The target is an MBL fold metallo-hydrolase from the Microgenomates group.

Target sequence: MELSYHGHAAFKLKGSAGTVVTDPFNQHVGLELPSLSADVITVSHHHDDHDNVSAVSGTSRRDRPFIIDQAGEYEVAGISVFGVPSFHDDSQGSERGPNIIFTVLIDGVKVCHLGDLGHQLDKTTRDDIGQVDILLCPVGGTYTIGPEEAISVIAALEPSIVVPMHFRTDRHDQNMFGQLKTLTEFVHKFGTDEPEHLPKLRAEADRLPEETQLVVLSHPG

Starting minibinder: MLSLADEVREGFILYYGYFERLLERVEEEEDPAPYERRLKLYREAREALYEAAEEDDADEAEVEEAFDRLQREHEELFELYYEFYRRRFRRLLR

Here is the predicted structure of the unmutated complex.
């Protein structure tokens, strides 16, 4: 399978059976979302910076992507998707509402997207998520867990690979997102001297690292 | 390009029984009866969809109606379990 990052919480997962796009964002984020196509869209929650599904076109197989925006277990186009309920804050959703943690099984690789998770994971939620190969983890704070909390979540899930997301960039709208923590701050707290920087990640189920590796994905926009 | 009936019949769109595993957690802390009732409706809606899509010449309007019904029951289950998790987290904070 192949993983590319398009900024904020938007990823494209490309496998032999089909393609998934996560949390497509709108123009108010300040980033530019490229023209994407997918068989499936996962939406962690319905905020404008995560649910711009009309921006993603269908494929030769189908006119419009199949949208998954609720907890449950699905299989679409030979891709398995599992959604676990969580919250966008540390007050059980009273401030920022619900958040769904999606695990996508594609080409034998389990990719867990935390969305805008606002709290630490309890044992029940960790057991429901299960084993994680690639963790897509928010690290920006303010609206999500920040760098310190992200370290604890990573330690609890023990992924083979962690990819940070939802951190401040110069391209973000600074009025809405200027208070997010930076990628550099997270990398420093993670404690690796030289994380791998890639334009995209190619992953195979039988060639994953034995110890958690930090991978930073770049995006052109 | 596959029709909805083709996608269901060929297994390109499947809904699994995830909510049944969650019932065991509900039974540990709350009355499971409302959840069991909704699960029954969900299973019936899911079966109705697979039955409607079973034949090669399935009526697409009938399949779409069955699919809409299943999605509504799935939404009801999601809301029910989401509120369970909210109450559970409140209890753990006490």
């Amino acid at each position: 399978m192949e993983l590319s990052y398009h900024g904020h919480a938007a990823f494209k997962l490309k496998g032999s059976a089909g393609t998934v796009v996560t949390d497509p964002f709108n123009q108010h984020v300040g980033l530019e979302l490229p023209s994407l196509s997918a068989d499936v869209i996962t939406v962690s929650h319905h905020h404008d910076d995560h649910d711009n599904v009309s921006a993603v076109s269908g494929t030769s197989r189908r006119d419009r992507p199949f949208i998954i925006d609720q907890a449950g277990e699905y299989e679409v186009a030979g891709i398995s998707v599992f959604g676990v309920p969580s919250f966008h804050d540390d007050s059980q959703g009273s401030e920022r509402g619900p958040n769904i943690i999606f695990t996508v099984l594609i080409d034998g690789v389990k990719v867990c997207h935390l969305g805008d998770l606002g709290h630490q994971l309890d044992k029940t939620t960790r057991d429901d998520i299960g084993q994680v190969d690639i963790l897509l983890c928010p690290v920006g704070g303010t609206y999500t867990i920040g760098p310190e909390e992200a370290i604890s979540v990573i330690a609890a899930l023990e992924p083979s690979i962690v990819v940070p997301m939802h951190f401040r960039t110069d391209r973000h709208d600074q009025n809405m997102f200027g208070q997010l923590k930076t990628l550099t701050e997270f990398v420093h707290k993670f404690g690796t001297d030289e994380p791998e920087h890639l334009p995209k990640l190619r992953a195979e189920a039988d060639r994953l690292p034995e110890e958690t590796q930090l991978v930073v994905l770049s995006h052109p926009g | 390009m596959l029709s909805l009936a083709d996608e269901v019949r060929e297994g390109f769109i499947l809904y699994y029984g995830y909510f049944e595993r969650l019932l065991e957690r509900v039974e540990e802390e709350e009355d499971p009866a409302p959840y069991e009732r909704r699960l029954k409706l969900y299973r019936e809606a899911r079966e109705a969809l697979y039955e409607a899509a079973e034949e090669d010449d399935a009526d697409e309007a009938e399949v779409e109606e069955a699919f809409d019904r299943l999605q509504r029951e799935h939404e009801e289950l999601f809301e029910l379990y989401y509120e369970f998790y909210r109450r559970r987290f409140r209890r753990l904070l006490r």

Every structure here, and every gain, loss or lack of change, is computed rather than measured.

## Round 1: Y15P and E75D

The starting design is the first template. Its loop residue Tyr15 grazes target Glu73 and Tyr74, and its helical Glu75 rests against target Gln70. The pair is predicted to be severely damaging. No reliable placement emerges, perhaps because proline restricts the loop and removes a backbone hydrogen-bond donor.

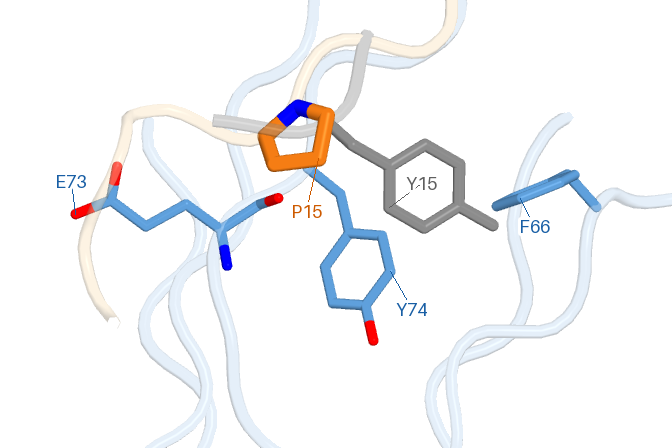
Y15P near target Phe66, Glu73 and Tyr74, with the old side chain gray, the new one orange and target residues blue. Here and below, any dashes link polar atoms that lie close in one sampled model; the text goes by what most predictions agree on, which may be fewer bonds.

## Round 2: L14G and R86Y

Binder Leu14 brushes target Glu73 and Tyr74, while Arg86, in helix 4, contacts target Phe87 and hydrogen-bonds to the Gln92 backbone. The variant is expected to be a weaker binder. Its position is uncertain; a floppier loop or the loss of arginine's reach could be responsible.

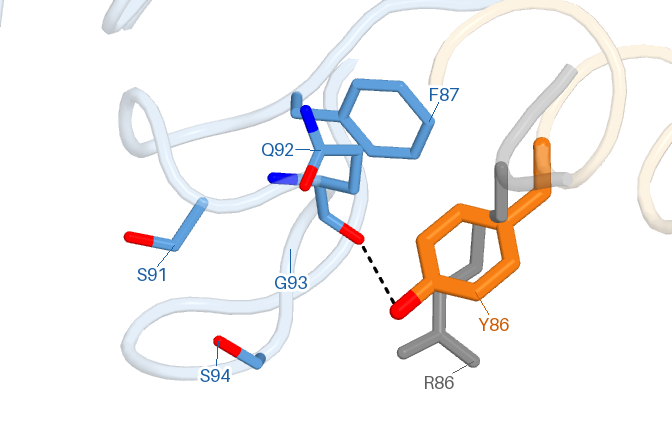
R86Y near target Phe87, Gln92 and Gly93.

## Round 3: Y16N and L22Y

Binder Tyr16 skims target Glu73, and Leu22, in helix 2, has no lasting partner. These mutations are predicted to be harmless, and the template stays. Asn16 remains peripheral, while Tyr22 reaches target Pro85 without evident benefit.

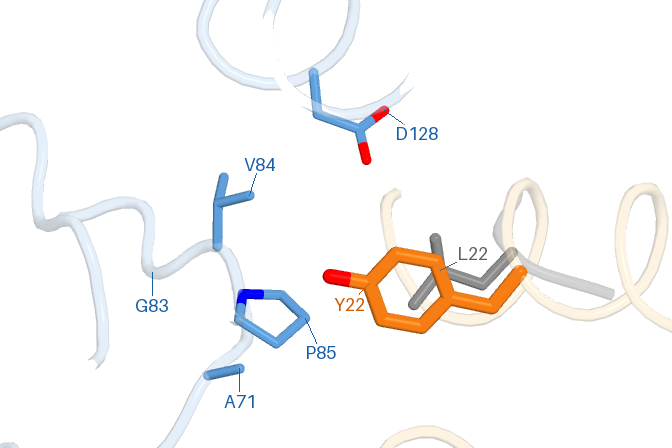
L22Y near target Val84, Pro85 and Asp128.

## Round 4: F19P and Y82S

Binder Phe19 lightly touches target Ala71 and Gly72, and Tyr82 lies against target Phe87 and Pro98. The modelled interface deteriorates, leaving no dependable arrangement. Proline may disrupt helix 2, and serine is probably too small to replace the ring.

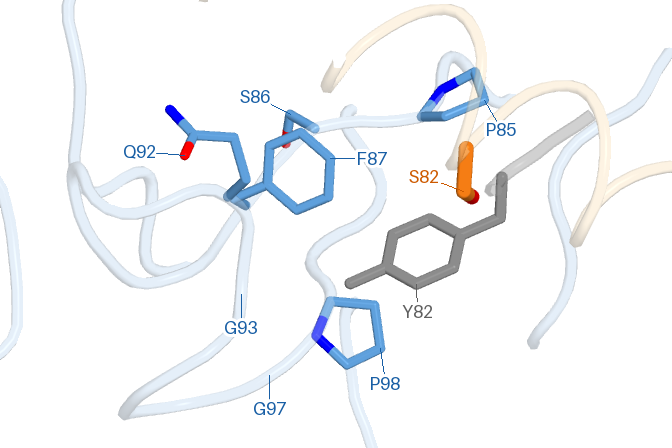
Y82S near target Pro85, Phe87 and Pro98.

## Round 5: R25H and H74A

Binder Arg25 contacts target Thr124 and forms a salt bridge with Asp128. Binder His74 hydrogen-bonds to target Gln70, Tyr74 and the Ala71 backbone. The combination is predicted to destabilize the complex. His25 keeps only the Thr124 contact, and Ala74 hardly reaches Gln70, so lost polar interactions are the likely cost.

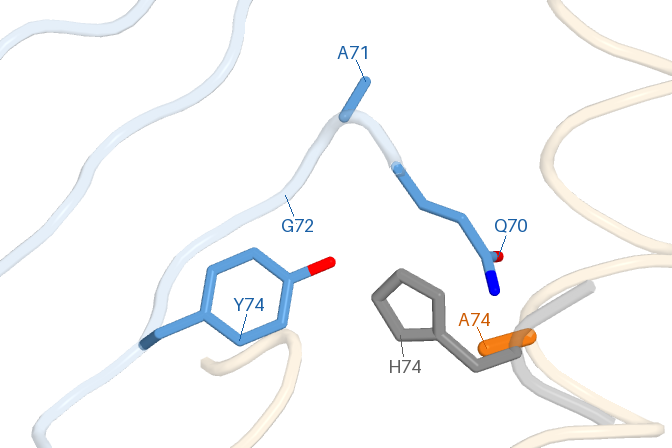
H74A near target Gln70, Ala71 and Tyr74.

## Round 6: Y15N and L22Y

Binder Tyr15 sits loosely by target Glu73 and Tyr74, and Leu22 makes no consistent contact. Predicted binding is essentially unchanged, so neither mutation is kept. Asn15 pairs backbones with target Glu73, and Tyr22 again meets Pro85. Losses elsewhere, including binder Tyr85's contact with Pro85, may offset these gains.

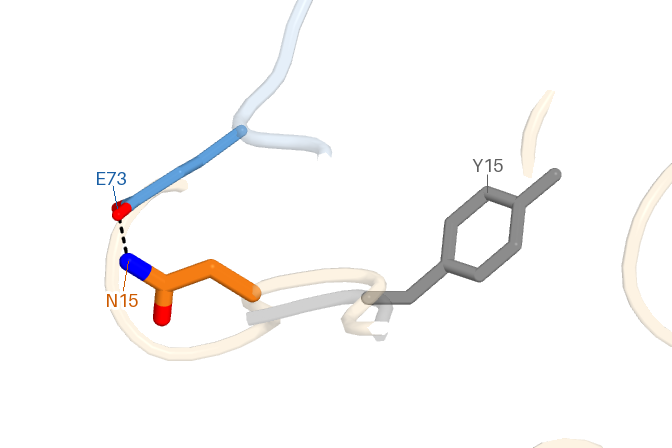
Y15N beside target Glu73, with the old binder laid onto the new pose.

## Round 7: M1I and F89H

The binder's terminal Met1 lies along target Arg61, Arg62 and Asp63, and Phe89 meets target Phe87, Gln92 and His119. Both mutations are predicted to be tolerated, without displacing the template. Ile1 gives up Arg61, while His89 keeps the same partners, suggesting that a polar ring can substitute here.

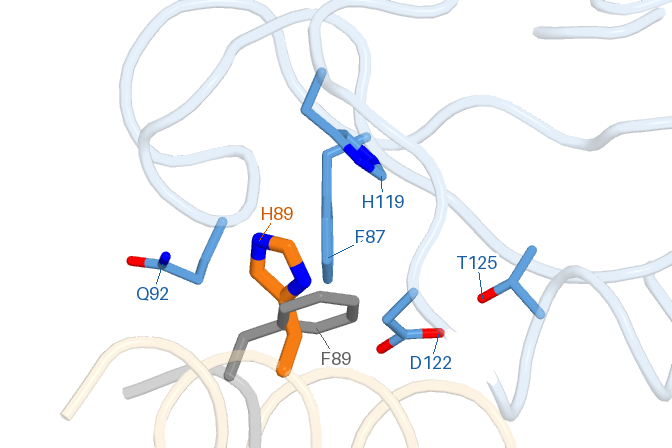
F89H near target Phe87, Gln92 and His119.

## Round 8: Y82D and R88K

Binder Tyr82 covers target Phe87 and Pro98, while Arg88 forms a salt bridge with target Asp122 and a hydrogen bond with Thr124. A much weaker binder is expected, and its placement is unresolved. Aspartate probably suits this nonpolar patch poorly, and lysine may not reproduce arginine's bonding.

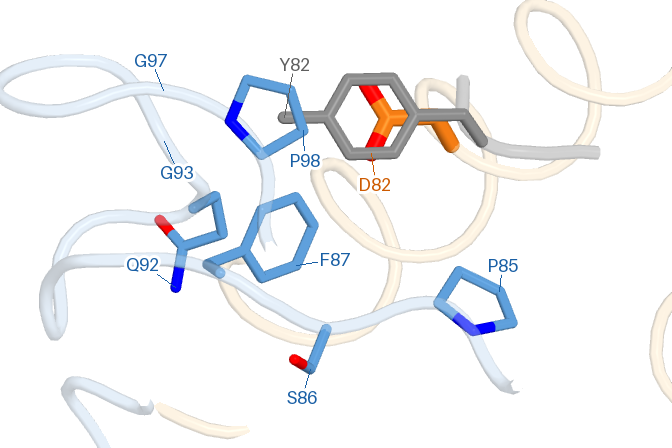
Y82D near target Pro85, Phe87 and Pro98.

## Round 9: R25H and F89L

Binder Arg25 engages target Thr124 and Asp128, and Phe89 adjoins target Phe87, Gln92 and His119. The modelled interface holds steady, and the template is retained. His25 again loses the salt bridge, while Leu89 contacts target Phe87 and Asp122. The bridge appears dispensable, which points toward H74A as the problem in round 5.

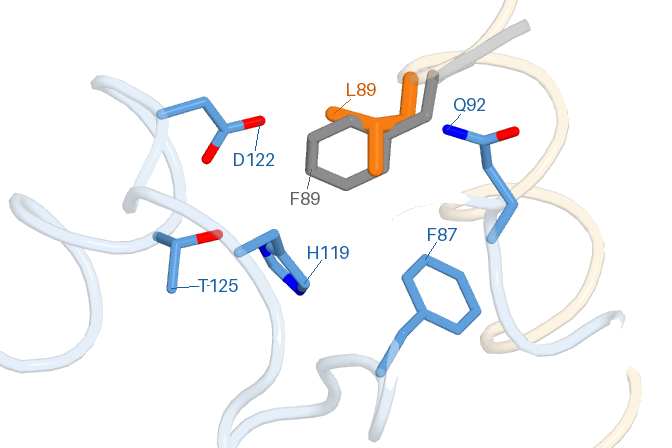
F89L near target Phe87, Gln92 and Asp122.

## Round 10: I13T and L92E

Binder Ile13, in a loop, grazes target Glu75, and Leu92, in helix 4, grazes target Asp122. Together the mutations are predicted to be helpful, and this becomes the template. Thr13 forms a backbone hydrogen bond with target Glu75, which binder Tyr15 now also contacts. Glu92 puts like charge near Asp122, so better pairing with the target strand is the likelier explanation.

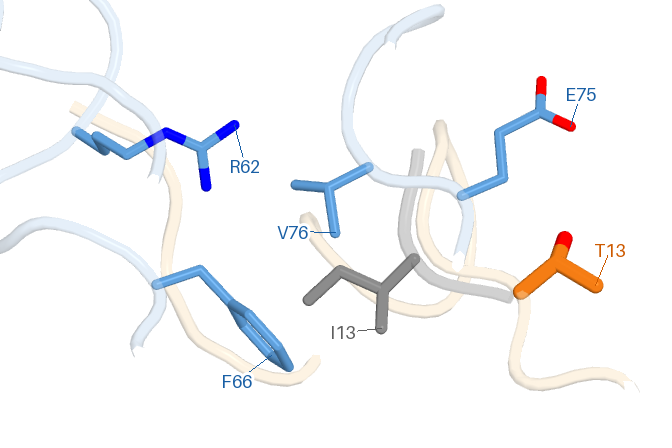
I13T near target Phe66, Glu75 and Val76.

## Round 11: Y15S and F78L

Binder Tyr15 now pairs backbones with target Glu73 and hydrogen-bonds to Glu75, while Phe78 nestles against target Ala71, Pro85 and Ile100. The modelled interface deteriorates sharply. Ser15 retains only the backbone bond, and Leu78 touches Gln70 and Ala71 but loses Pro85 and Ile100. Both side chains may be too short.

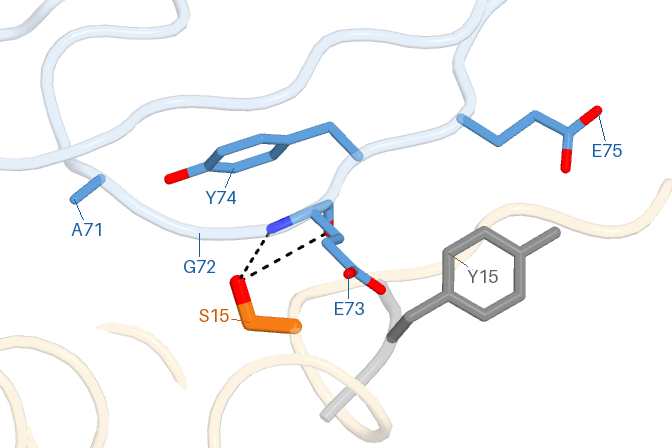
Y15S near target Glu73, Tyr74 and Glu75.

## Round 12: H74I and Y85H

Binder His74 contacts target Gln70 and Tyr74 and bonds to the Ala71 backbone. Binder Tyr85 touches target Pro85 and Phe87 and hydrogen-bonds to Thr125. This pair is predicted to be very harmful, and no trustworthy complex results. Isoleucine's side chain cannot hydrogen-bond, and histidine may be too polar beside Phe87.

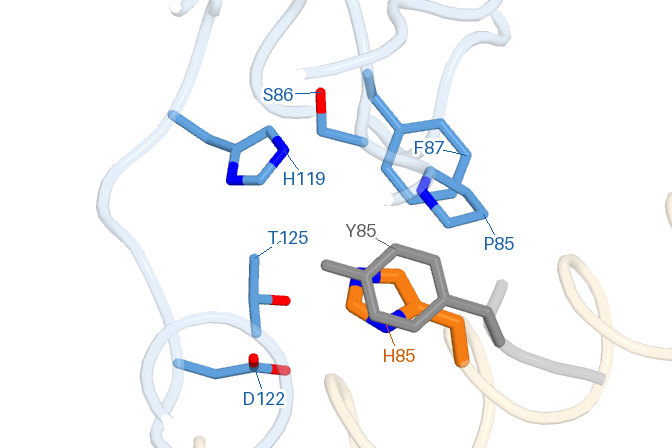
Y85H near target Pro85, Phe87 and Thr125.

## Round 13: Y18M and F89S

In helix 2, binder Tyr18 lies against target Glu73, Phe82 and Pro85, while Phe89 meets target Gln92, His119 and Asp122. The mutations are predicted to destabilize the complex. Met18 trades Phe82 and Pro85 for Val84, and Ser89 makes only faint contacts. Reduced packing at either site could explain the loss.

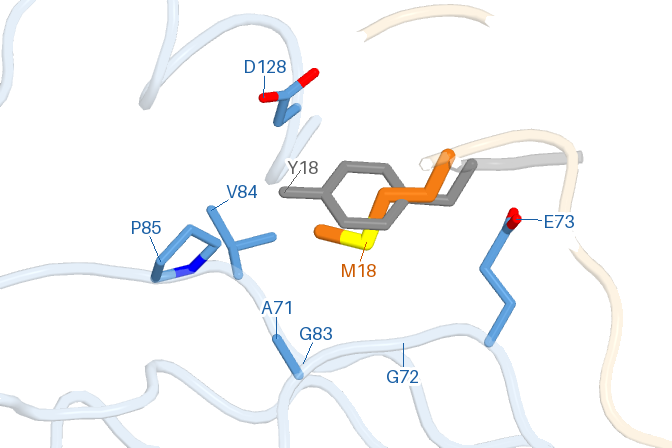
Y18M near target Glu73, Val84 and Pro85.

## Round 14: Y15N and Y18F

Binder Tyr15 spans target Glu73 and Glu75, and Tyr18 contacts target Glu73, Phe82 and Pro85. The variant is expected to be a far weaker binder. Asn15 holds Glu73 but loses Glu75, and Phe18 touches Gly72 and Glu73 but loses Phe82 and Pro85. Y15N appeared tolerable earlier, hinting that Tyr18's hydroxyl matters, although the template has since changed.

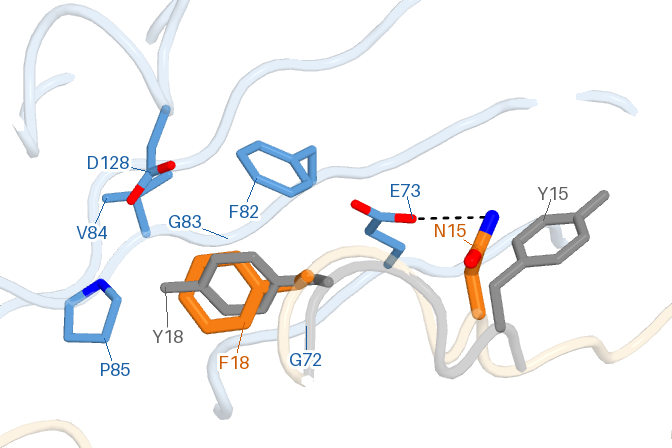
Y18F and Y15N near target Glu73, Phe82 and Pro85.

## Round 15: T13E and L14V

Binder Thr13 pairs backbones with target Glu75, and Leu14 leans on target Tyr74. Heavy damage is predicted, with no convincing docked position. Glu13 may be repelled by target Glu75, and the shorter valine may fall short of Tyr74.

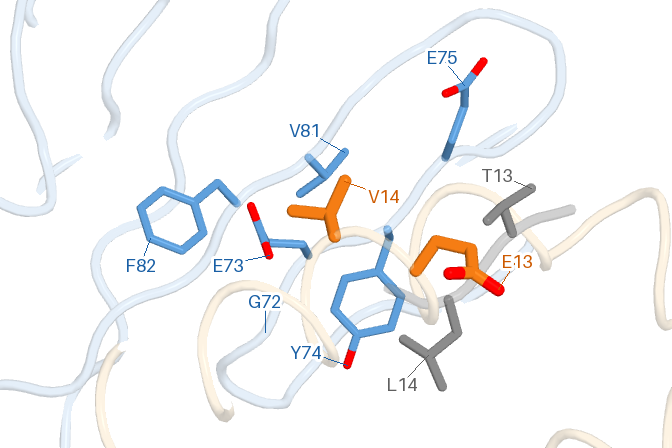
L14V and T13E near target Tyr74 and Glu75, with the variant laid onto the earlier design's pose.

## Round 16: H74Q and F89L

Binder His74 sits among target Gln70, Ala71 and Tyr74, and Phe89 contacts target Gln92, His119 and Asp122. The modelled interface improves, and both mutations enter the template. Gln74 keeps the Ala71 backbone bond and adds a hydrogen bond to target Tyr74, while Leu89 makes only glancing contacts. Since F89L appeared in a neutral pair earlier, glutamine's flexible amide is the more plausible contributor.

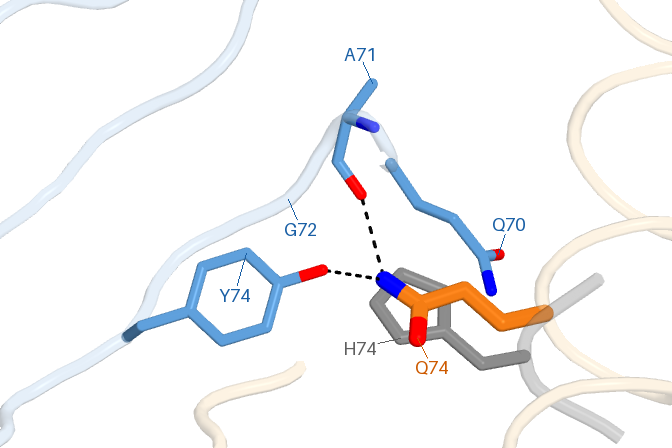
H74Q near target Gln70, Ala71 and Tyr74.

## Round 17: E75R and Y85V

Binder Glu75 bonds through its backbone to target Gln70. Binder Tyr85 contacts target Phe87 and hydrogen-bonds to Asp122 and Thr125. The pair is predicted to be advantageous and is kept. Arg75 preserves the backbone bond, Val85 retains only Phe87, and binder Arg88 loses its bond to target Thr124. These contacts do not explain the gain.

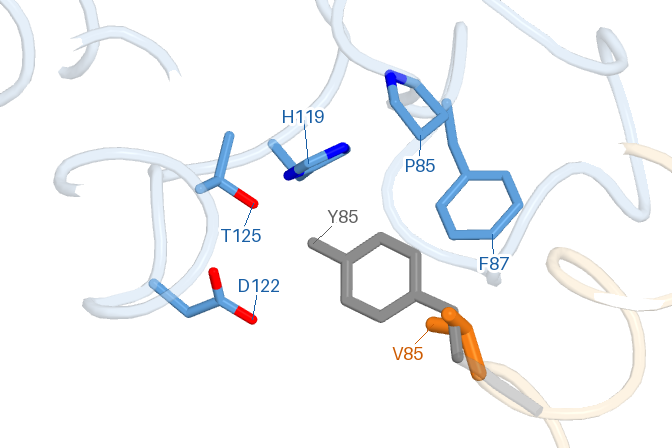
Y85V near target Phe87, Asp122 and Thr125.

## What the predictions favor

The best design carries I13T, H74Q, E75R, Y85V, F89L and L92E. Its interface is modelled with confidence, and it is expected to be a much stronger binder than the start.

Final sequence: MLSLADEVREGFTLYYGYFERLLERVEEEEDPAPYERRLKLYREAREALYEAAEEDDADEAEVEEAFDRLQREQRELFELYYEFVRRRLRRELR

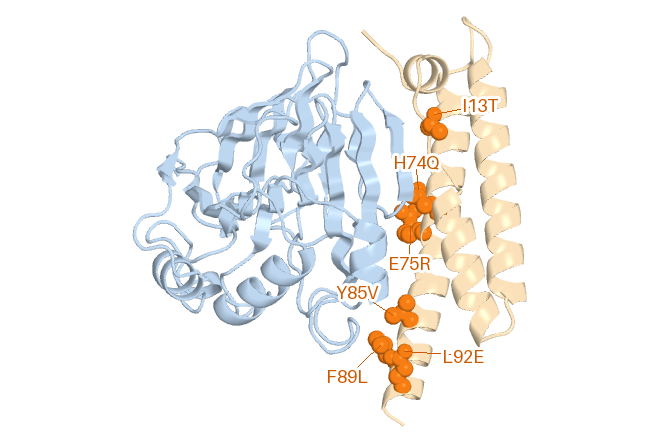
The final complex, with the target pale blue, the binder pale orange and side chains that differ from the start as orange spheres.

Mutations came in pairs, so individual preferences are inferences. The predictions favor a binder loop that pairs backbones with the target strand from Glu73 to Glu75, using Thr13, Leu14 and Tyr15. They favor aromatic rings at binder positions 18, 78 and 82, around target Phe82, Pro85, Phe87 and Pro98. In the final model, Tyr18 also hydrogen-bonds to target Asp128, and Tyr82 to the target backbone at Ser86 and Asn99.

Binder position 74 appears to need a hydrogen-bonding side chain, preferably glutamine, facing target Gln70, Ala71 and Tyr74. Arginines at binder positions 86 and 88 suit the target's Gln92 backbone and Asp122. Binder position 85 accepts a small hydrophobic residue, and positions 1, 22, 25 and 89 allow some variation.

The predictions argue against proline at binder positions 15 and 19, shortening Leu14 or the central aromatics, a nonpolar residue at 74, and an acidic one at 13 or 82.